The target was the secreted proline iminopeptidase from Christiangramia.

Target sequence: MSIDQFNISSLVFLFLSFFLIENSSAQQKEIFEYSDGKIAYQTFGKGFPVLIINGGPGMNSNGFASLAKMLSENNTTIIYDQRGTGKSKLKELNASNMTIDLMVEDIEVLRQELGFEQWIVLGQSFGGMLAYAYAAKYPERVNAMIQSHSGGMSLRNVGSFSIMNRLTEAENDSLVHYSAMMHTSPGNPRLAKKRAYFMAKAYLAGTEHENTVAERLLEVNRDLNSMIWGNMRSNNFDKTPEMREFQNKVLIIHGLQDVVPIEIAEFAHEVLSNSELLKIEDCGHYGWLDRPDVYLKKVKEFLKANSININP

Starting minibinder: MKKGMTPEEEHEYLMEKIQAYLEIIFMILDGFADYDIVNSLMNIFKGYSIEELKVVLETLQKL

The two are predicted to dock like this:
């Protein structure tokens, strides 16, 4: 074998080895099977576990991977695809299997699969409502809780959202225009993206992340969303009595420019005896996007204060 | 207002705009409207005249 052939073969092997190492370090969802189907999840970092429950319902967890990474410096952060979303496929998908109670049990199945005795739970938007339901049934598993731009512990004030008050007259005209055009051209992906873009402006105080939030809004599965809301309404979802009994620490974070009324966060603070309420100025529904300086600092301080030193 | 619309086309145009406003007004988390309410109101409004629909639309635009 000539020196030239040896050198070429060595370079190809080194290149392939480097490529495989980089690809093996790329984050992939882990998937396990259980009685109702599959649960897909991702973990980041090492330390006391923090479950991050995304908003929706009916959205996968991909839009929360960046938050999970940012919070993983000293913690194991976990995101998962809620039942029926993303790679978490159900054996049977119907209204009787799309309930808040079964979503709570999925969280317990995930905890058991990962081998955690307790964790800190962060819920955003609908994920905050699911976190309240989880803490209501399994308070001993919730070392502390973060309620991030939360939909609240009940259906109280859910109908008070004010999209139009967050938008200029011109932006509202555009949102209405594209929404109306979709009625006559349903399924048009360009119209859906335009509508989502103007919707995203309502969920943010700044202008830097509008496309990120618009892409997030396009991920919603409308059937799954409707089934979960229908279940919550038919059972009159309300975890207020259980949250009066919840003793562990809760950080409540809410943006002053959020479409979700501040009164939801204020009521939660009134009910939760061991809670702190942080109101963030110049901040909409996605605090780690609008105000990463304030949001991440406060959340990391809370995680540090409430993480237990665990032996692996 | 579009030129050359029949009365039936103008009625449909106003109904589509009204529905879009109602969907935004009755939106719940993550961009879904309460379609029980929206559909009930649209069923009422489909019996309205063009002039009545214009008043409805003007009212919704000010909310």

All structures and outcomes here were computed, and none was confirmed by experiment.

The first variant changed the binder's E to M at position 16, in the first helix, where the glutamate had rested against the target's H183 and hydrogen bonded to it. Predicted binding stayed about the same, so the starting sequence remained the working design. M16 lay against target H183 and T184, while binder I28 lost contact with target V158. The hydrogen bond was apparently dispensable, or the new packing made up for it.

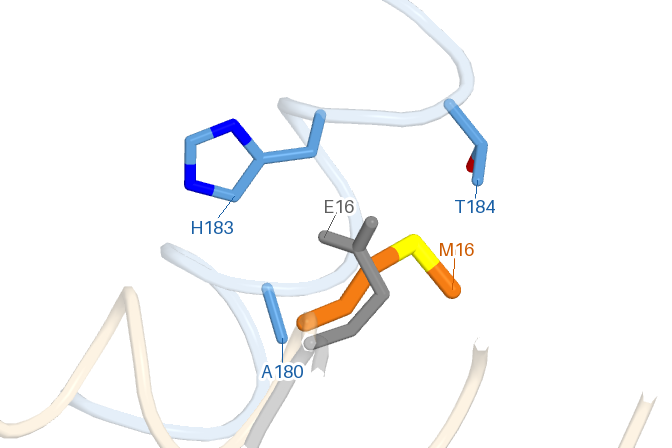
E to M at position 16, with the old side chain gray, the new one orange, and target A180, H183 and T184 blue. The close-ups each come from a single predicted structure, whose polar contacts are dashed; a bond that most other predictions lack is treated as absent in the text.

Next came D to E at position 30, in the binder's loop. The aspartate had touched target G56 and M59, with hydrogen bonds to the G56 backbone and, through its own backbone, to target Y203. This substitution was predicted to improve binding and was carried forward. E30 kept the G56 bond, contacted target Y203 and H285, and hydrogen bonded to target Y286, probably helped by the reach of its extra methylene. Nearby, a backbone bond to Y203 shifted from binder G31 to L29.

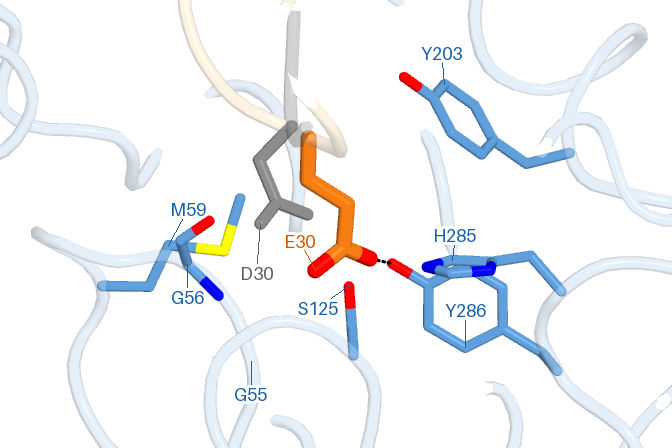
D to E at position 30, among target G56, M59, Y203, H285 and Y286.

I to V at position 24 altered a first-helix residue nestled among the target's I163, M164, L175 and V176. The variant was predicted to impair binding, and isoleucine stayed. No reliable bound arrangement emerged, so the new contacts were unknown, but valine is one carbon smaller and may have filled this hydrophobic patch less well.

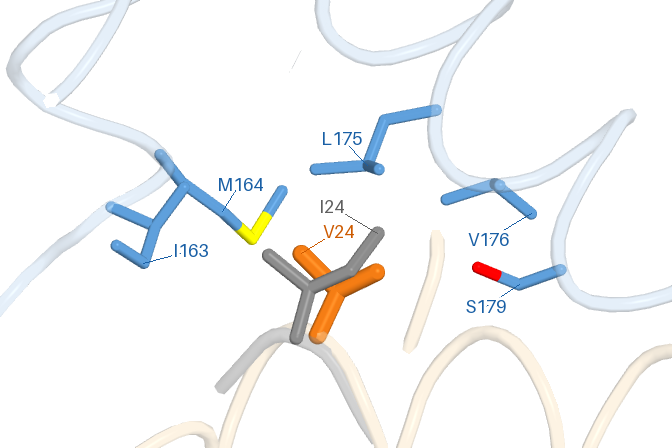
I to V at position 24, with target I163, M164, L175 and V176.

On the same helix, Q to R at position 19 replaced a glutamine that leaned on target H183. The prediction was for impaired binding, so the working design kept Q19. Arginine still touched H183, and the contacts did not explain the difference.

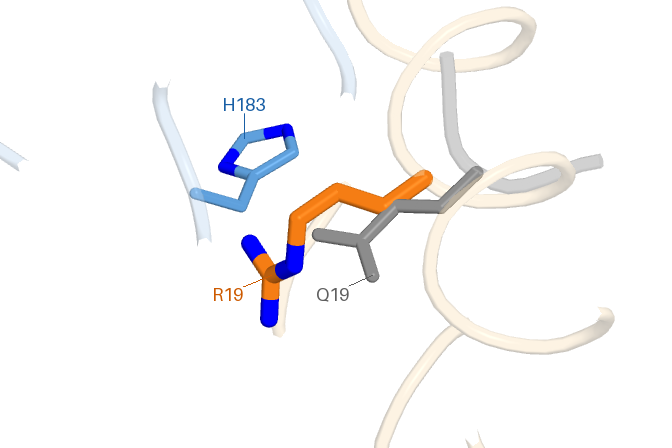
Q to R at position 19, beside target H183.

One turn along, E to H at position 23 exchanged a glutamate that both touched and hydrogen bonded to target H183. This was predicted to impair binding severely and was set aside. The variant could not be placed on the target with confidence. Plausibly, a mostly neutral ring could not reproduce the pairing of a flexible carboxylate with H183.

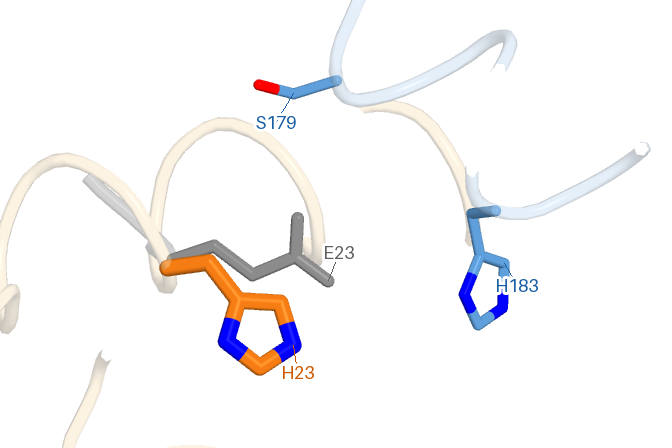
E to H at position 23, near target S179 and H183.

Another variant combined E to I at position 16 with L to G at position 63. E16 had contacted and hydrogen bonded to target H183, whereas L63, at the binder's C terminus, had no consistent partner on the target. Together the substitutions were predicted to improve binding, and both entered the working design.

I16 settled against target A180, and G63 made no lasting contact. Elsewhere, binder E30 gained a hydrogen bond to target S125, while binder A20 and E23 lost their packing against target V176 and H183, respectively. The nonpolar contact with A180 offered a possible explanation, but neither substitution was tried alone, so neither could take the credit.

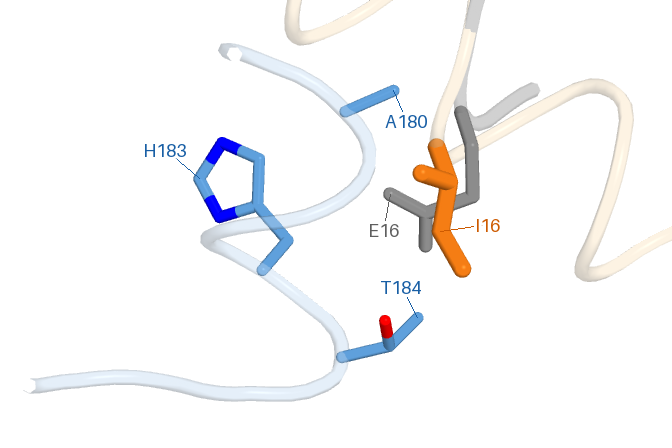
E to I at position 16, with target A180, H183 and T184.

Back in the binder's loop, F to G at position 32 removed a ring that had been lying against target V220 and R222. Binding was predicted to improve, and the glycine was kept. G32 only grazed target N225, but binder Y35 gained a hydrogen bond to R222. Removing the ring may have freed that arginine, or glycine may have let the loop bend more comfortably.

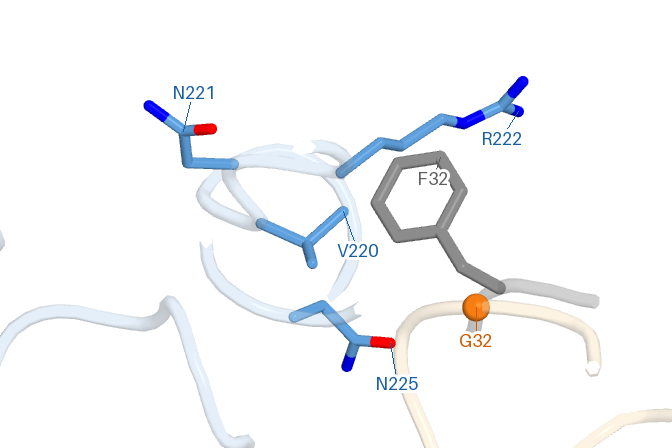
F to G at position 32, near target V220, R222 and N225.

I to T at position 24 returned to the isoleucine seated among target I163, M164, L175 and V176. Predicted binding was greatly impaired, leaving I24 in place. There was no trustworthy model of the complex. Threonine resembles valine in shape but carries a hydroxyl, so it probably added the cost of burying a polar group to that of underfilling the patch.

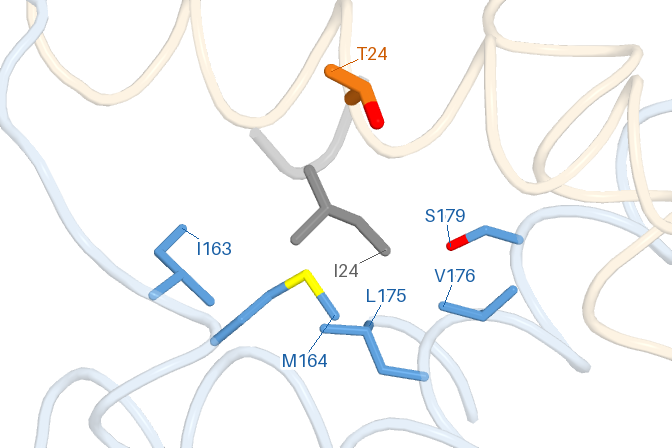
I to T at position 24, overlaid on the working design's pose, with target I163, M164, L175 and V176.

With Y to L at position 21, the first helix gave up a tyrosine that covered target M164 and V176. The substitution was predicted to impair binding sharply and was dropped. Its bound position was uncertain, but since leucine is also hydrophobic, the site seemed to need something more, perhaps the ring's reach and broad face.

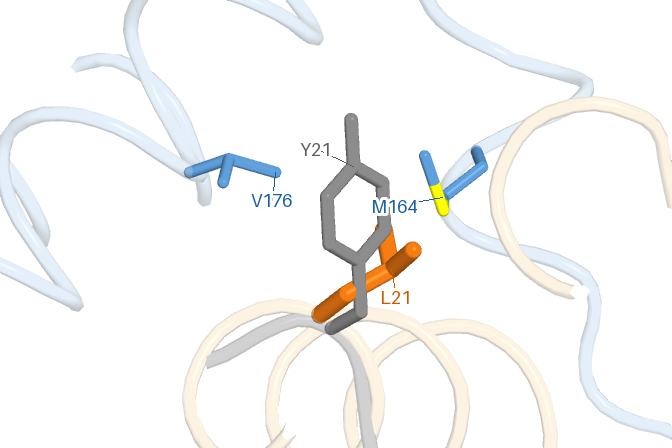
Y to L at position 21, overlaid on the working design's pose, with target M164 and V176.

Next door, A to F at position 20 replaced an alanine tucked against target S179 and A180. A large impairment of binding was predicted, so alanine was retained. No dependable pose showed where the ring went. Most likely the binder and target helices approached too closely there to accommodate it.

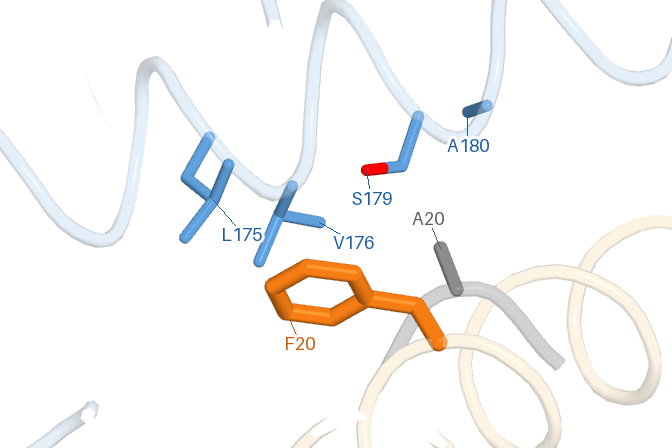
A to F at position 20, with target V176, S179 and A180.

K to I at position 17 involved a first-helix lysine that only brushed target V176 and A180. This variant was predicted to improve binding and became the working design. I17 touched the same residues just as lightly, so the contacts gave no clear reason. An uncharged, hydrophobic side chain may simply have suited those nonpolar neighbours.

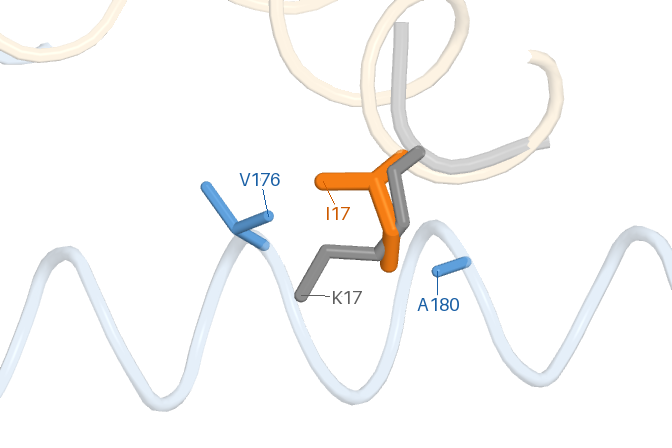
K to I at position 17, beside target V176 and A180.

In the binder's second helix, Y to E at position 35 swapped out the tyrosine that hydrogen bonded to target R222. Predicted binding was essentially unchanged, and Y35 stayed. The glutamate bonded to target S226 instead, which suggested an even trade of polar contacts.

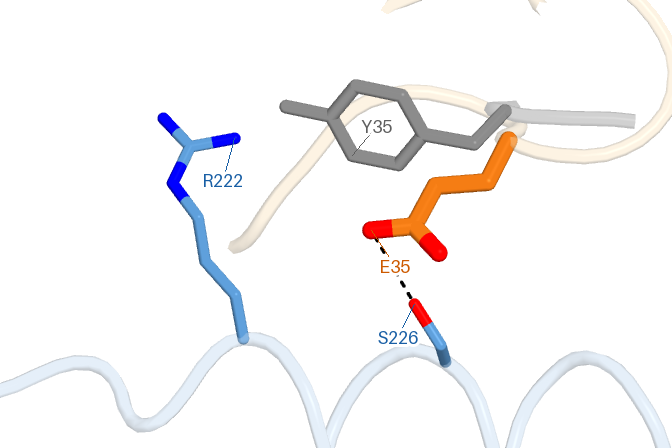
Y to E at position 35, with target R222 and S226.

E to D at position 30 put the original residue back into the loop, where the glutamate by then touched target M59 and Y203 and hydrogen bonded to target Y286. The reversal was predicted to impair binding, so E30 remained. D30 lay against target G55, G56 and M59, with hydrogen bonds to the G56 backbone and to target S125, H285 and Y286. That richer network did not account for the result, but both comparisons at this position favored glutamate, possibly because its length let the loop sit with less strain.

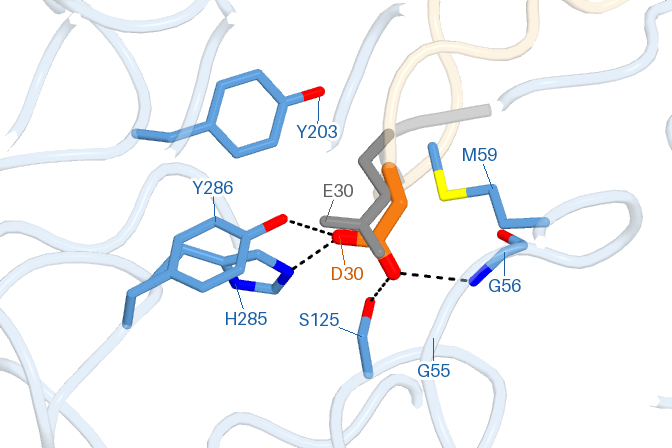
E to D at position 30, among target G56, M59, S125, Y203, H285 and Y286.

A to Y at position 20 again changed the alanine facing target S179 and A180. It was predicted to impair binding heavily and was not adopted. As with phenylalanine, the complex could not be modelled confidently. The shared result pointed to crowding, which an added hydroxyl would not relieve.

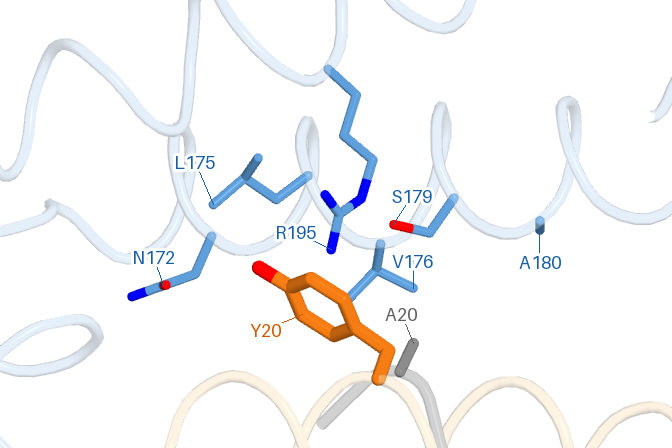
A to Y at position 20, with target L175, V176, S179, A180 and R195.

The best design overall carried I16, I17, E30, G32 and G63, which together were predicted to improve binding greatly over the start.

Its sequence: MKKGMTPEEEHEYLMIIIQAYLEIIFMILEGGADYDIVNSLMNIFKGYSIEELKVVLETLQKG

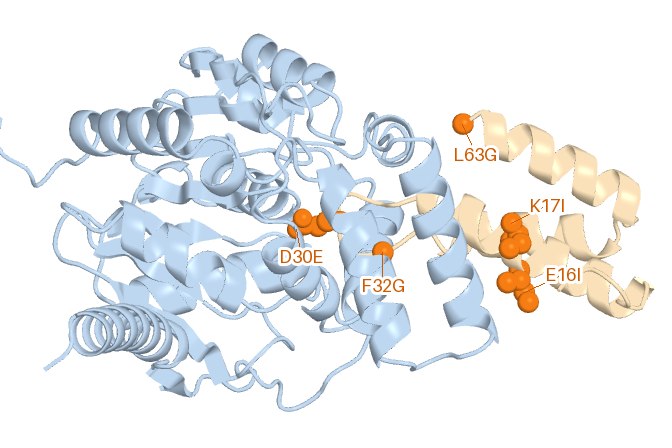
The whole final complex, with the target pale blue, the binder pale orange, and side chains that differ from the start as orange spheres.

For this target, the predictions favored a closely fitted helix followed by a loop. On the binder's helix, that meant a small A20 against target S179 and A180, an aromatic Y21 and a full-sized hydrophobic I24 over target M164 and V176, and Q19 and the E23 carboxylate at target H183. Isoleucine was favored at position 17, and at 16 when paired with G63. In the loop, the predictions preferred glutamate at 30, near target Y203 and Y286, and glycine at 32, while position 35 just beyond it accepted tyrosine or glutamate.

Binder I25, M27, I28 and L29 supplied further hydrophobic contacts, and D34 formed a salt bridge with target R233, though none of these was varied. The predictions argued against bulky rings at 20, leucine at 21, smaller or polar residues at 24, arginine at 19, histidine at 23 and the shorter acid at 30.